Designing a nanobody against a Microgenomates nucleotidyl transferase domain

The target is a polymerase nucleotidyl transferase domain-containing protein from the Microgenomates group, possibly just one domain of it. The site combines a face of the N-terminal helix with neighbouring strands and the C-terminal tail.

Target sequence: MTKATLEKEIQSITSQIVKKYKPTKVILFGSAARGEFDPEKSDLDFFVVKNDKRKKFKRMQTLYQLVQKNLPADFIVYTPKEVAERSKLGDPFILSILREGKILYGR

Starting nanobody: QVQLQESGGGLVQAGGSLRLSCAASGRTENIPVMGWFRQAPGKEREFVAAISWVFGSTKYVDSVKGRFTISRDNSKNTVYLEMNSLKPEDTAVYYCGAALLYTFTGSNPDDYDYWGQGTQVTVSS

The two are predicted to dock like this:
């Protein structure tokens, strides 16, 4: 798989998230953000920020249903309040995403 | 909001070189793509080059390939366009743009959410 093919897939997934779900931010994290992506071993990882008051599982389910994709992808959705709270608590998972993630969309 | 300020334009003879800078301020942490466009009198704004913060990928219009180089500084607040072997047809106002949504090509001006005021480049024969 070429770098261009990977980048086009990431653009396609991100555009669909933004157009259909309308988040405030989308961040690529994990192996793809580190330049270490292998589609045989891992999924693309998208961290999505939207003020969606449903439970986290329902938010994730919505994205799986909305997004058409050619590579495996995982979605994690936090509200802006949850991001702020977990950051203040020093949550290493959230801090890693905010520090090392690649911003694909932000408003 | 994001503010963009171009600089480095001027008058240069054909075959010469210029380096344009685009300084971004404001909420710059959310900008995945920046690009350069140009507009000659009586013409539409045309794509020149783009760079992605996500993967560092660059794209160029064919007429500038091998002559122009887009780059960024380590702070991610400034983008440059190094222009070599300049030709009279490169004469235009050069605009810097910023896109809030990651785009692989960066060549469509409609994808850009913020623009600078432009800097004039004039190439004399």
């Amino acid at each position: 798989m070429t770098k261009a093919t990977l980048e086009k897939e990431i653009q396609s997934i991100t555009s669909q998230i933004v157009k259909k779900y309308k988040p405030t931010k989308v961040i690529l994290f994990g192996s793809a953000a580190r330049g270490e992506f292998d589609p045989e071993k891992s999924d693309l990882d998208f961290f999505v920020v939207k003020n969606d008051k449903r439970k986290k599982f329902k938010r994730m389910q919505t994205l799986y249903q909305l997004v058409q994709k050619n590579l495996p992808a995982d979605f994690i959705v936090y509200t802006p309040k949850e991001v702020a709270e977990r950051s203040k608590l020093g949550d290493p998972f959230i801090l890693s995403i905010l520090r090392e993630g690649k911003i694909l969309y932000g408003r | 909001q994001v503010q963009l300020q171009e600089s480095g334009g001027g008058l240069v003879q054909a075959g010469g070189s210029l380096r344009l800078s685009c300084a971004a301020s404001g909420r710059t942490e959310n900008i995945p793509v920046m690009g350069w466009f140009r507009q000659a009198p009586g013409k539409e704004r045309e794509f020149v080059a783009a760079i992605s913060w996500v993967f560092g990928s660059t794209k160029y219009v064919d007429s500038v390939k091998g002559r122009f180089t887009i780059s960024r500084d380590n702070s991610k607040n400034t983008v440059y366009l190094e222009m070599n072997s300049l030709k009279p047809e490169d004469t235009a106002v050069y605009y810097c743009g910023a896109a809030l949504l990651y785009t692989f090509t960066g060549s469509n001006p409609d994808d850009y959410d913020y623009w600078g005021q432009g800097t004039q480049v004039t190439v004399s024969s």

Numbering runs sequentially along each chain, not by an antibody scheme. The target's helix offers K3, A4, E7, K8, I10, Q11, T14 and V18, its strands offer K25, L28 and K102 through G106, and R107 ends the chain. Mutations are always in the binder. All structures and changes in binding here are computed, not measured.

1. The first mutant combines L101->Y and Y102->F in CDR3. L101 rests against target T14, V18 and Y105. Y102 hydrogen-bonds to target E7, contacts I10 and Q11, and meets L104 through both packing and a backbone hydrogen bond. Next to the starting design, this mutant is predicted to bind far worse. It has no reliable modelled pose. Crowding at 101 or the lost hydroxyl at 102 could be responsible.

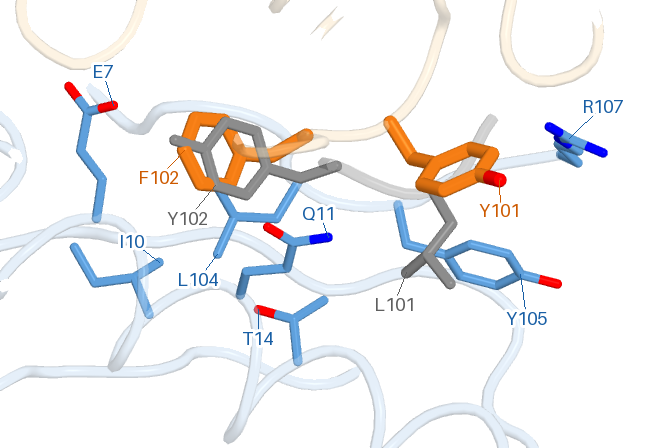
L101->Y and Y102->F near target E7, Q11, T14 and Y105, with old side chains gray, new ones orange and target residues blue. These views use one predicted model apiece and draw its polar contacts as dashes; the text counts only contacts that most of the models share.

2. Next is F104->Y in CDR3, where the ring lies against target A4, E7 and K8 and the backbone hydrogen-bonds to Q11. The result is a tighter predicted binder than the starting design, and it becomes the best design so far. Tyrosine makes the same contacts, so they don't explain the gain, though a ring with a polar tip may suit this charged stretch of helix.

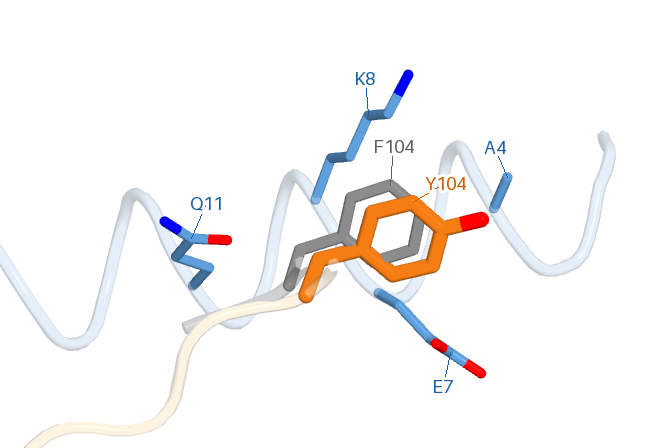
F104->Y beside target A4, E7, K8 and Q11.

3. In CDR2, V54->P comes with S57->T. V54 contacts target K102 and L104, while S57 at this stage only grazes E7. If the binder takes on both, its engagement is expected to improve, so both are carried forward. P54 keeps the contact with target L104, and T57 hydrogen-bonds to E7. Proline and a branched threonine may steady the loop, but neither can be credited separately.

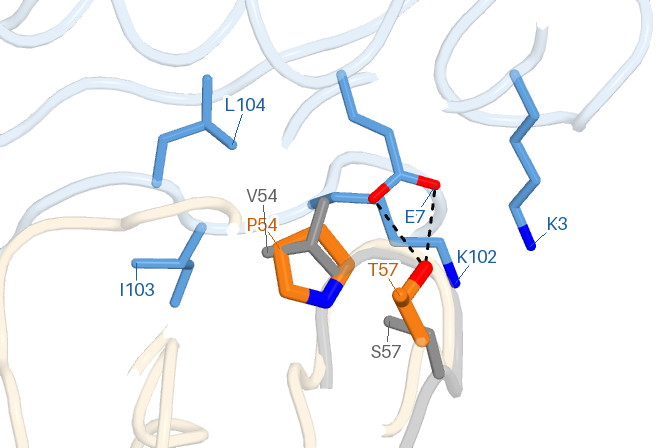
V54->P and S57->T near target E7, K102 and L104.

4. This mutant pairs N30->L in CDR1 with Y104->D. N30 brushes target I103, and Y104 covers A4, E7 and K8 on the target helix. The computed verdict against the best design so far is a large loss. No dependable pose emerges. Aspartate removes the ring and brings a negative charge near target E7, a plausible cause, although the leucine may contribute.

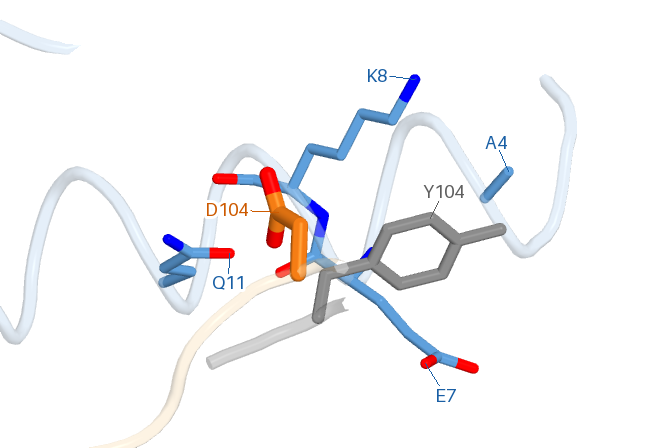
Y104->D laid onto the earlier design's pose, beside target A4, E7, K8 and Q11.

5. F55->R changes a CDR2 ring that sits against target E7, I10 and L28, with a backbone hydrogen bond to K3. The predicted grip loosens sharply, and the mutation is dropped. The binder cannot be placed with confidence. Arginine might seem a good partner for target E7, but I10 and L28 form a greasy patch that probably needs nonpolar cover.

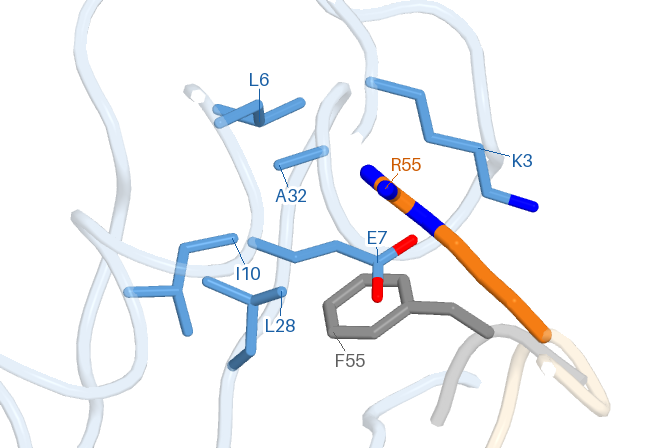
F55->R laid onto the earlier design's pose, near target K3, E7, I10 and L28.

6. P54->D and F55->I alter the CDR2 residues touching target L104 and the E7, I10 and L28 patch, respectively. Compared with the best design so far, modelled binding is much weaker. The pose is uncertain. Isoleucine is hydrophobic but lacks the ring's reach, and aspartate puts a charge beside a leucine, so either could be at fault.

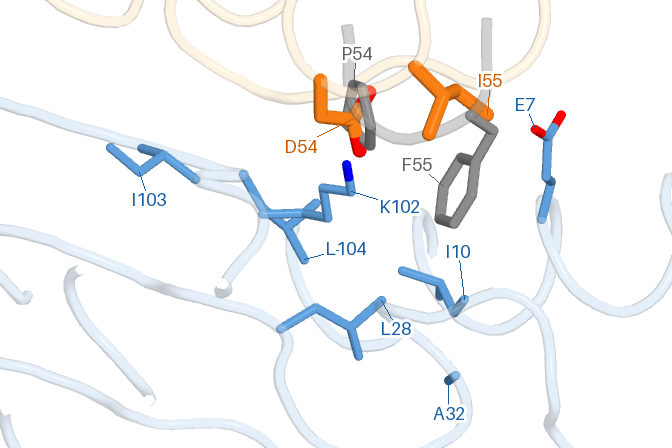
P54->D and F55->I near target E7, I10, L28 and L104.

7. Here N30->L accompanies Y102->Q. N30 skims target I103, while Y102 hydrogen-bonds to target E7, lies against E7, Q11 and L104, and pairs with the L104 backbone. The outcome is a far looser predicted binder than the best design so far, with no trustworthy pose. Glutamine can hydrogen-bond but probably cannot replace a broad ring between helix and strand. The effect of N30->L remains unseparated.

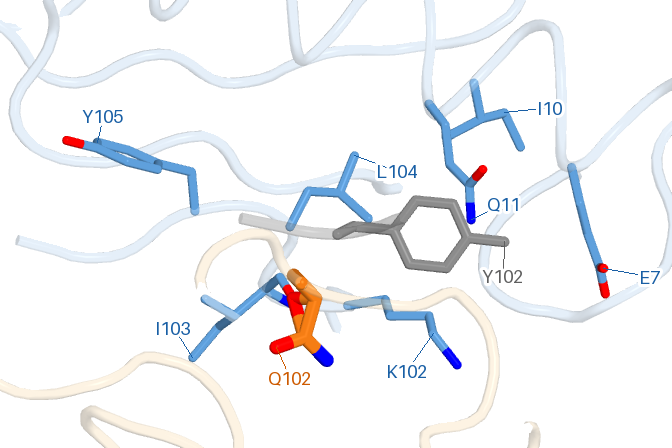
Y102->Q near target E7, Q11 and L104.

8. T57->R and Y104->H both border target E7: T57 hydrogen-bonds to it, and Y104 leans on it along with A4 and K8. With these mutations, engagement is expected to be severely impaired. The model settles on no convincing arrangement. Arginine may be too long for threonine's place, and histidine offers a smaller, more polar ring.

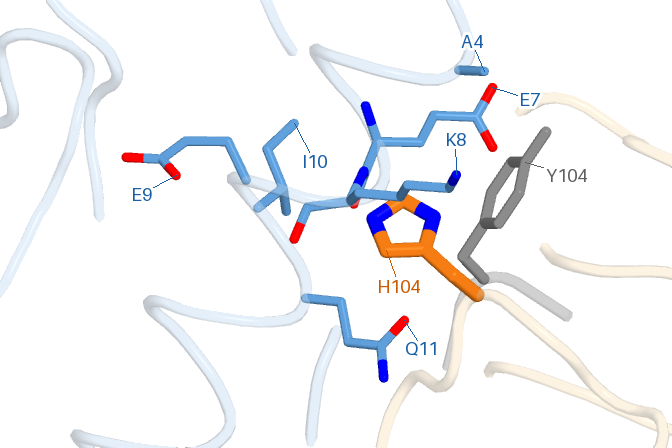
Y104->H laid onto the earlier design's pose, beside target A4, E7, K8 and Q11.

9. E29->R in CDR1 is paired with L100->W in CDR3. E29 forms a salt bridge with target K25 and contacts I103, while L100 lightly touches target L104, Y105 and G106. The predicted call is a loss, so neither is kept. W100 lies against target G106 and R107 and makes a backbone hydrogen bond with G106, but R29 merely grazes target L98. The lost salt bridge may outweigh what tryptophan adds.

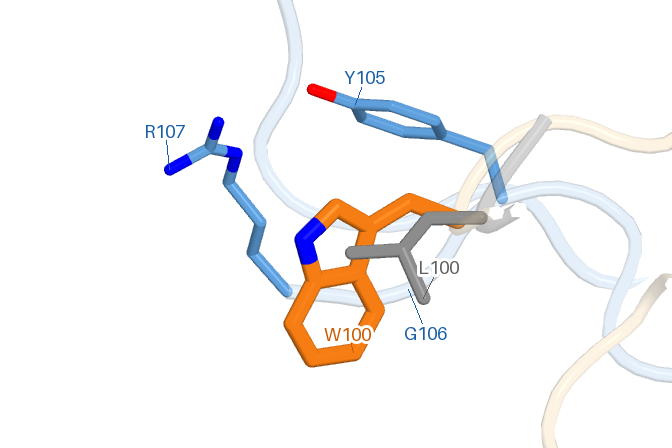
L100->W beside target Y105, G106 and R107.

10. N30->D and T105->E add acids to CDR1 and CDR3. N30 has only a faint contact with target I103, and T105 has no consistent contact. The modelled grip tightens, making this the best design so far. D30 still skims target I103, and E105 just reaches target K8. Such light contacts explain little, but longer-range attraction to the site's lysines could help, through either mutation or both.

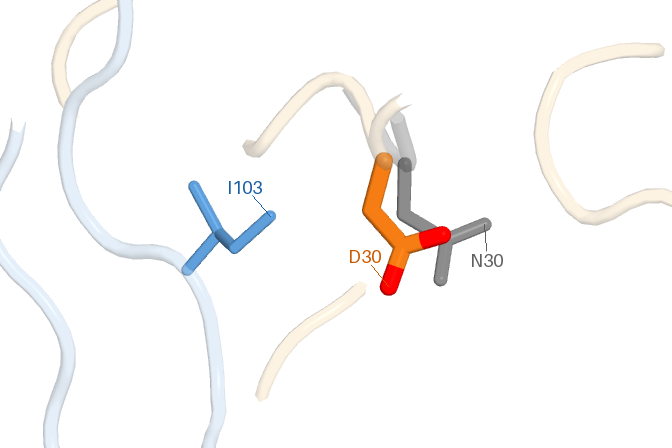
N30->D beside target I103.

11. L101->I reshapes the CDR3 side chain resting on target V18 and Y105. Next to the best design so far, the mutant is predicted to bind worse. Isoleucine keeps both contacts, and binder Y102 and T103 gain contacts with target E7 and Q11, respectively. However, binder P32 loses target I103, and binder L100 loses a backbone hydrogen bond with target G106. Branching nearer the backbone may nudge the loop away from the strand.

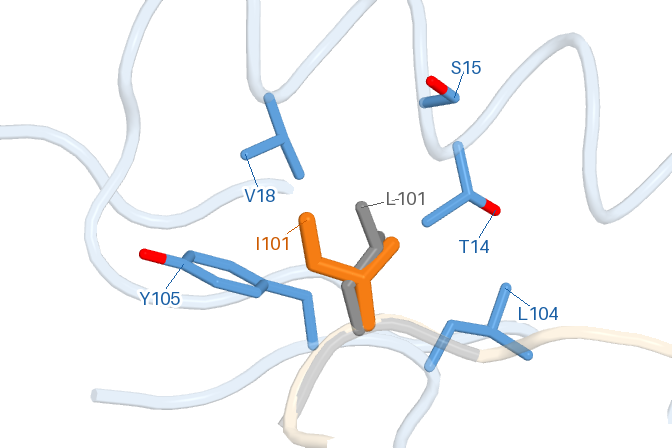
L101->I near target T14, V18 and Y105.

12. Y102->I replaces a ring that now contacts target Q11 and L104, with its backbone bonded to L104. This gives a much looser predicted binder, and tyrosine stays. I102 retains those contacts and adds target T14, while binder L100 gains contact with target G106. The contacts don't account for the drop, but a flat ring may fill the space better than a short, branched chain.

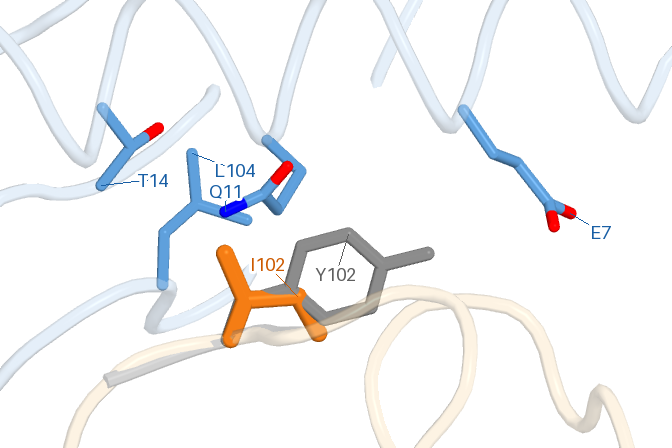
Y102->I near target E7, Q11, T14 and L104.

13. D30->Y comes with F55->E. D30 brushes target I103, and F55 covers target E7, I10 and L28. If the binder takes on this pair, its engagement is predicted to suffer badly. No reliable pose is found. Glutamate would face both a nonpolar patch and the like charge of target E7, though the change at 30 may also matter.

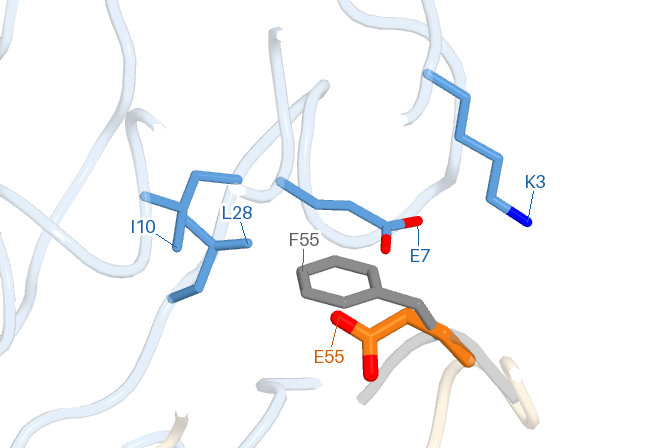
F55->E laid onto the earlier design's pose, near target K3, E7, I10 and L28.

14. P32->R in CDR1 is combined with Y104->Q. P32 sits against target I103 and L104, and binder Y104 against target A4, E7 and K8. The computed verdict is a large loss, with the binding arrangement left unresolved. Both mutations put flexible polar chains in place of rings, so packing could fail on the strand, the helix or both.

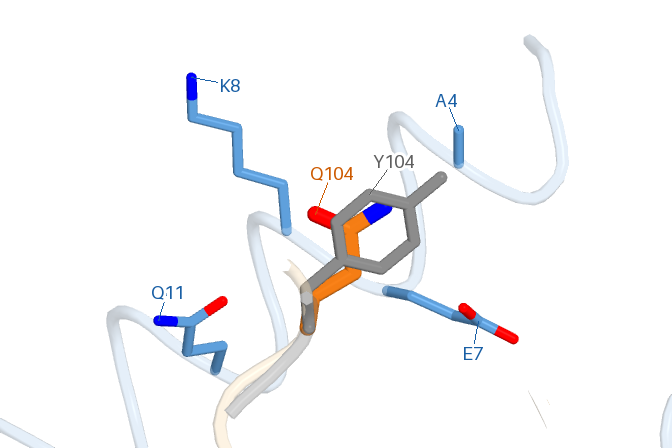
Y104->Q beside target A4, E7, K8 and Q11.

15. R27->L changes a CDR1 residue that hydrogen-bonds to the backbone of target G106. The predicted grip loosens relative to the best design so far. Leucine makes no lasting contact with the target. Its side chain cannot donate a hydrogen bond, so the binder probably loses a tether to the end of the strand.

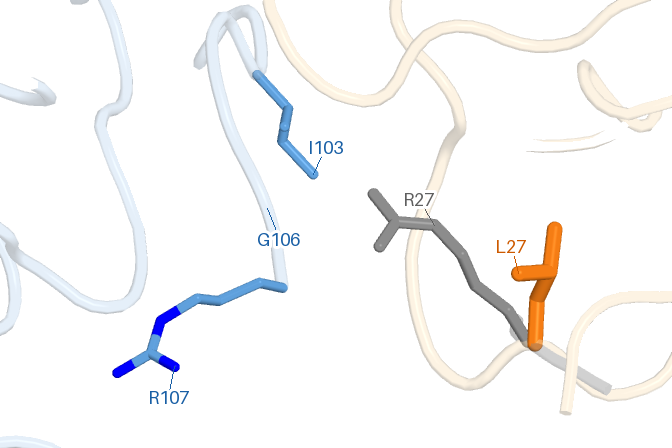
R27->L near target I103, G106 and R107.

16. F55->D is paired with T103->Q in CDR3. F55 contacts target E7, I10 and L28, whereas T103 only grazes target Q11. Against the best design so far, the mutant is expected to bind far worse, and its placement is uncertain. A short acid in place of F55 is the likelier cause, given that the change to arginine alone is also very costly.

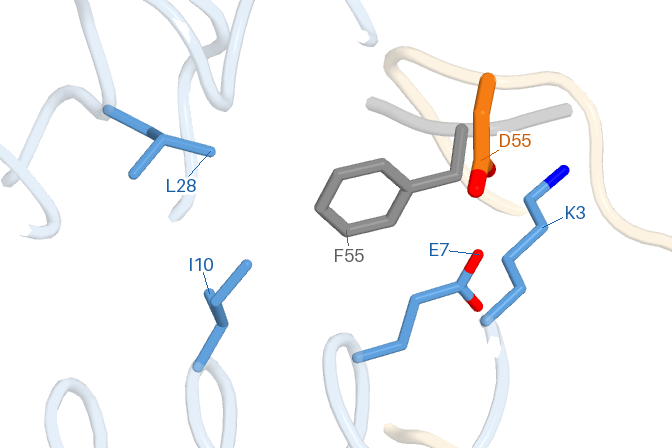
F55->D laid onto the earlier design's pose, near target K3, E7, I10 and L28.

17. P32->A trims the residue against target I103 and L104, while Y104->F restores the original ring against target A4, E7 and K8. The result is a far looser predicted binder. F104 keeps its contacts, but A32 hardly reaches the strand. Binder R27 loses its bond to target G106, and binder E29 loses target K25 and I103. New contacts from binder D30 to target K25 (a salt bridge) and G106, and from binder F55 to target L104, evidently don't compensate. CDR1 appears to shift, although undoing the gain from mutant 2 probably costs something too.

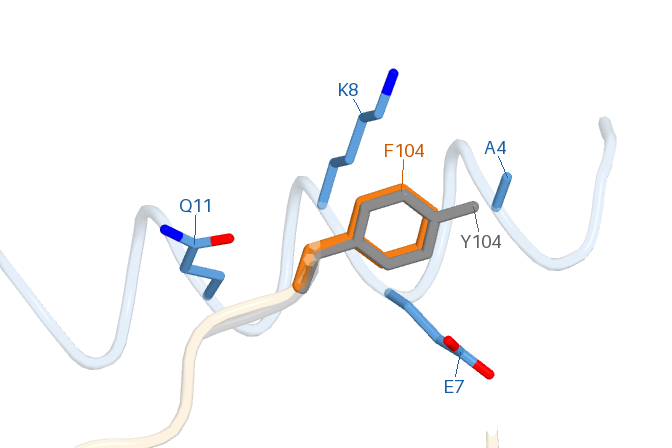
Y104->F beside target A4, E7, K8 and Q11.

18. P32->V also comes with Y104->F, again changing the residues against the target's I103 and L104 and its helix. Engagement is predicted to be greatly impaired, and the pair is discarded. V32 and F104 preserve their local contacts, yet binder R27 and E29 lose the same partners as before. This suggests that proline shapes CDR1 as well as filling space, though the change at 104 prevents a clean attribution.

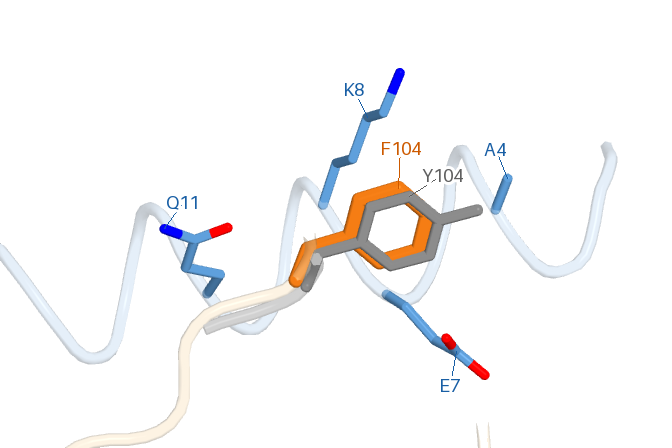
Y104->F beside target A4, E7, K8 and Q11.

The overall best is mutant 10, carrying N30->D, V54->P, S57->T, F104->Y and T105->E. It is predicted to bind far better than the starting nanobody, with a confidently modelled interface.

Final sequence: QVQLQESGGGLVQAGGSLRLSCAASGRTEDIPVMGWFRQAPGKEREFVAAISWPFGTTKYVDSVKGRFTISRDNSKNTVYLEMNSLKPEDTAVYYCGAALLYTYEGSNPDDYDYWGQGTQVTVSS

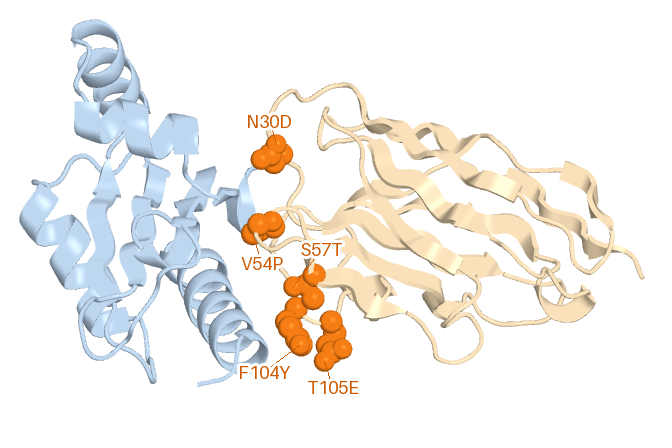
The whole final complex, with the target pale blue, the binder pale orange and side chains that differ from the start as orange spheres.

For this target, the predictions favor three aromatic anchors on the binder: F55 against target E7, I10 and L28, Y102 between target Q11 and L104, and Y104 along target A4, E7 and K8. Tyrosine is preferred to phenylalanine at binder position 104, and leucine to isoleucine at 101, facing target V18 and Y105. Backbone hydrogen bonds from binder L100, Y102 and Y104 to target G106, L104 and Q11, respectively, hold CDR3 in place.

Around that core, the predictions favor binder prolines at 32 and 54 against the target's nonpolar strand residues, a small hydroxyl-bearing residue at 57 for target E7, an arginine at 27 for the target's G106 backbone, and an acid at 29 for target K25. Acids at binder positions 30 and 105 help as a pair, and the support for 29, 32, 54 and 57 likewise comes from paired mutations. The changes to avoid are charges at binder position 55, replacing the anchor rings with smaller or more polar side chains, and substitutions that pull CDR1 or CDR3 off the target's terminal strand.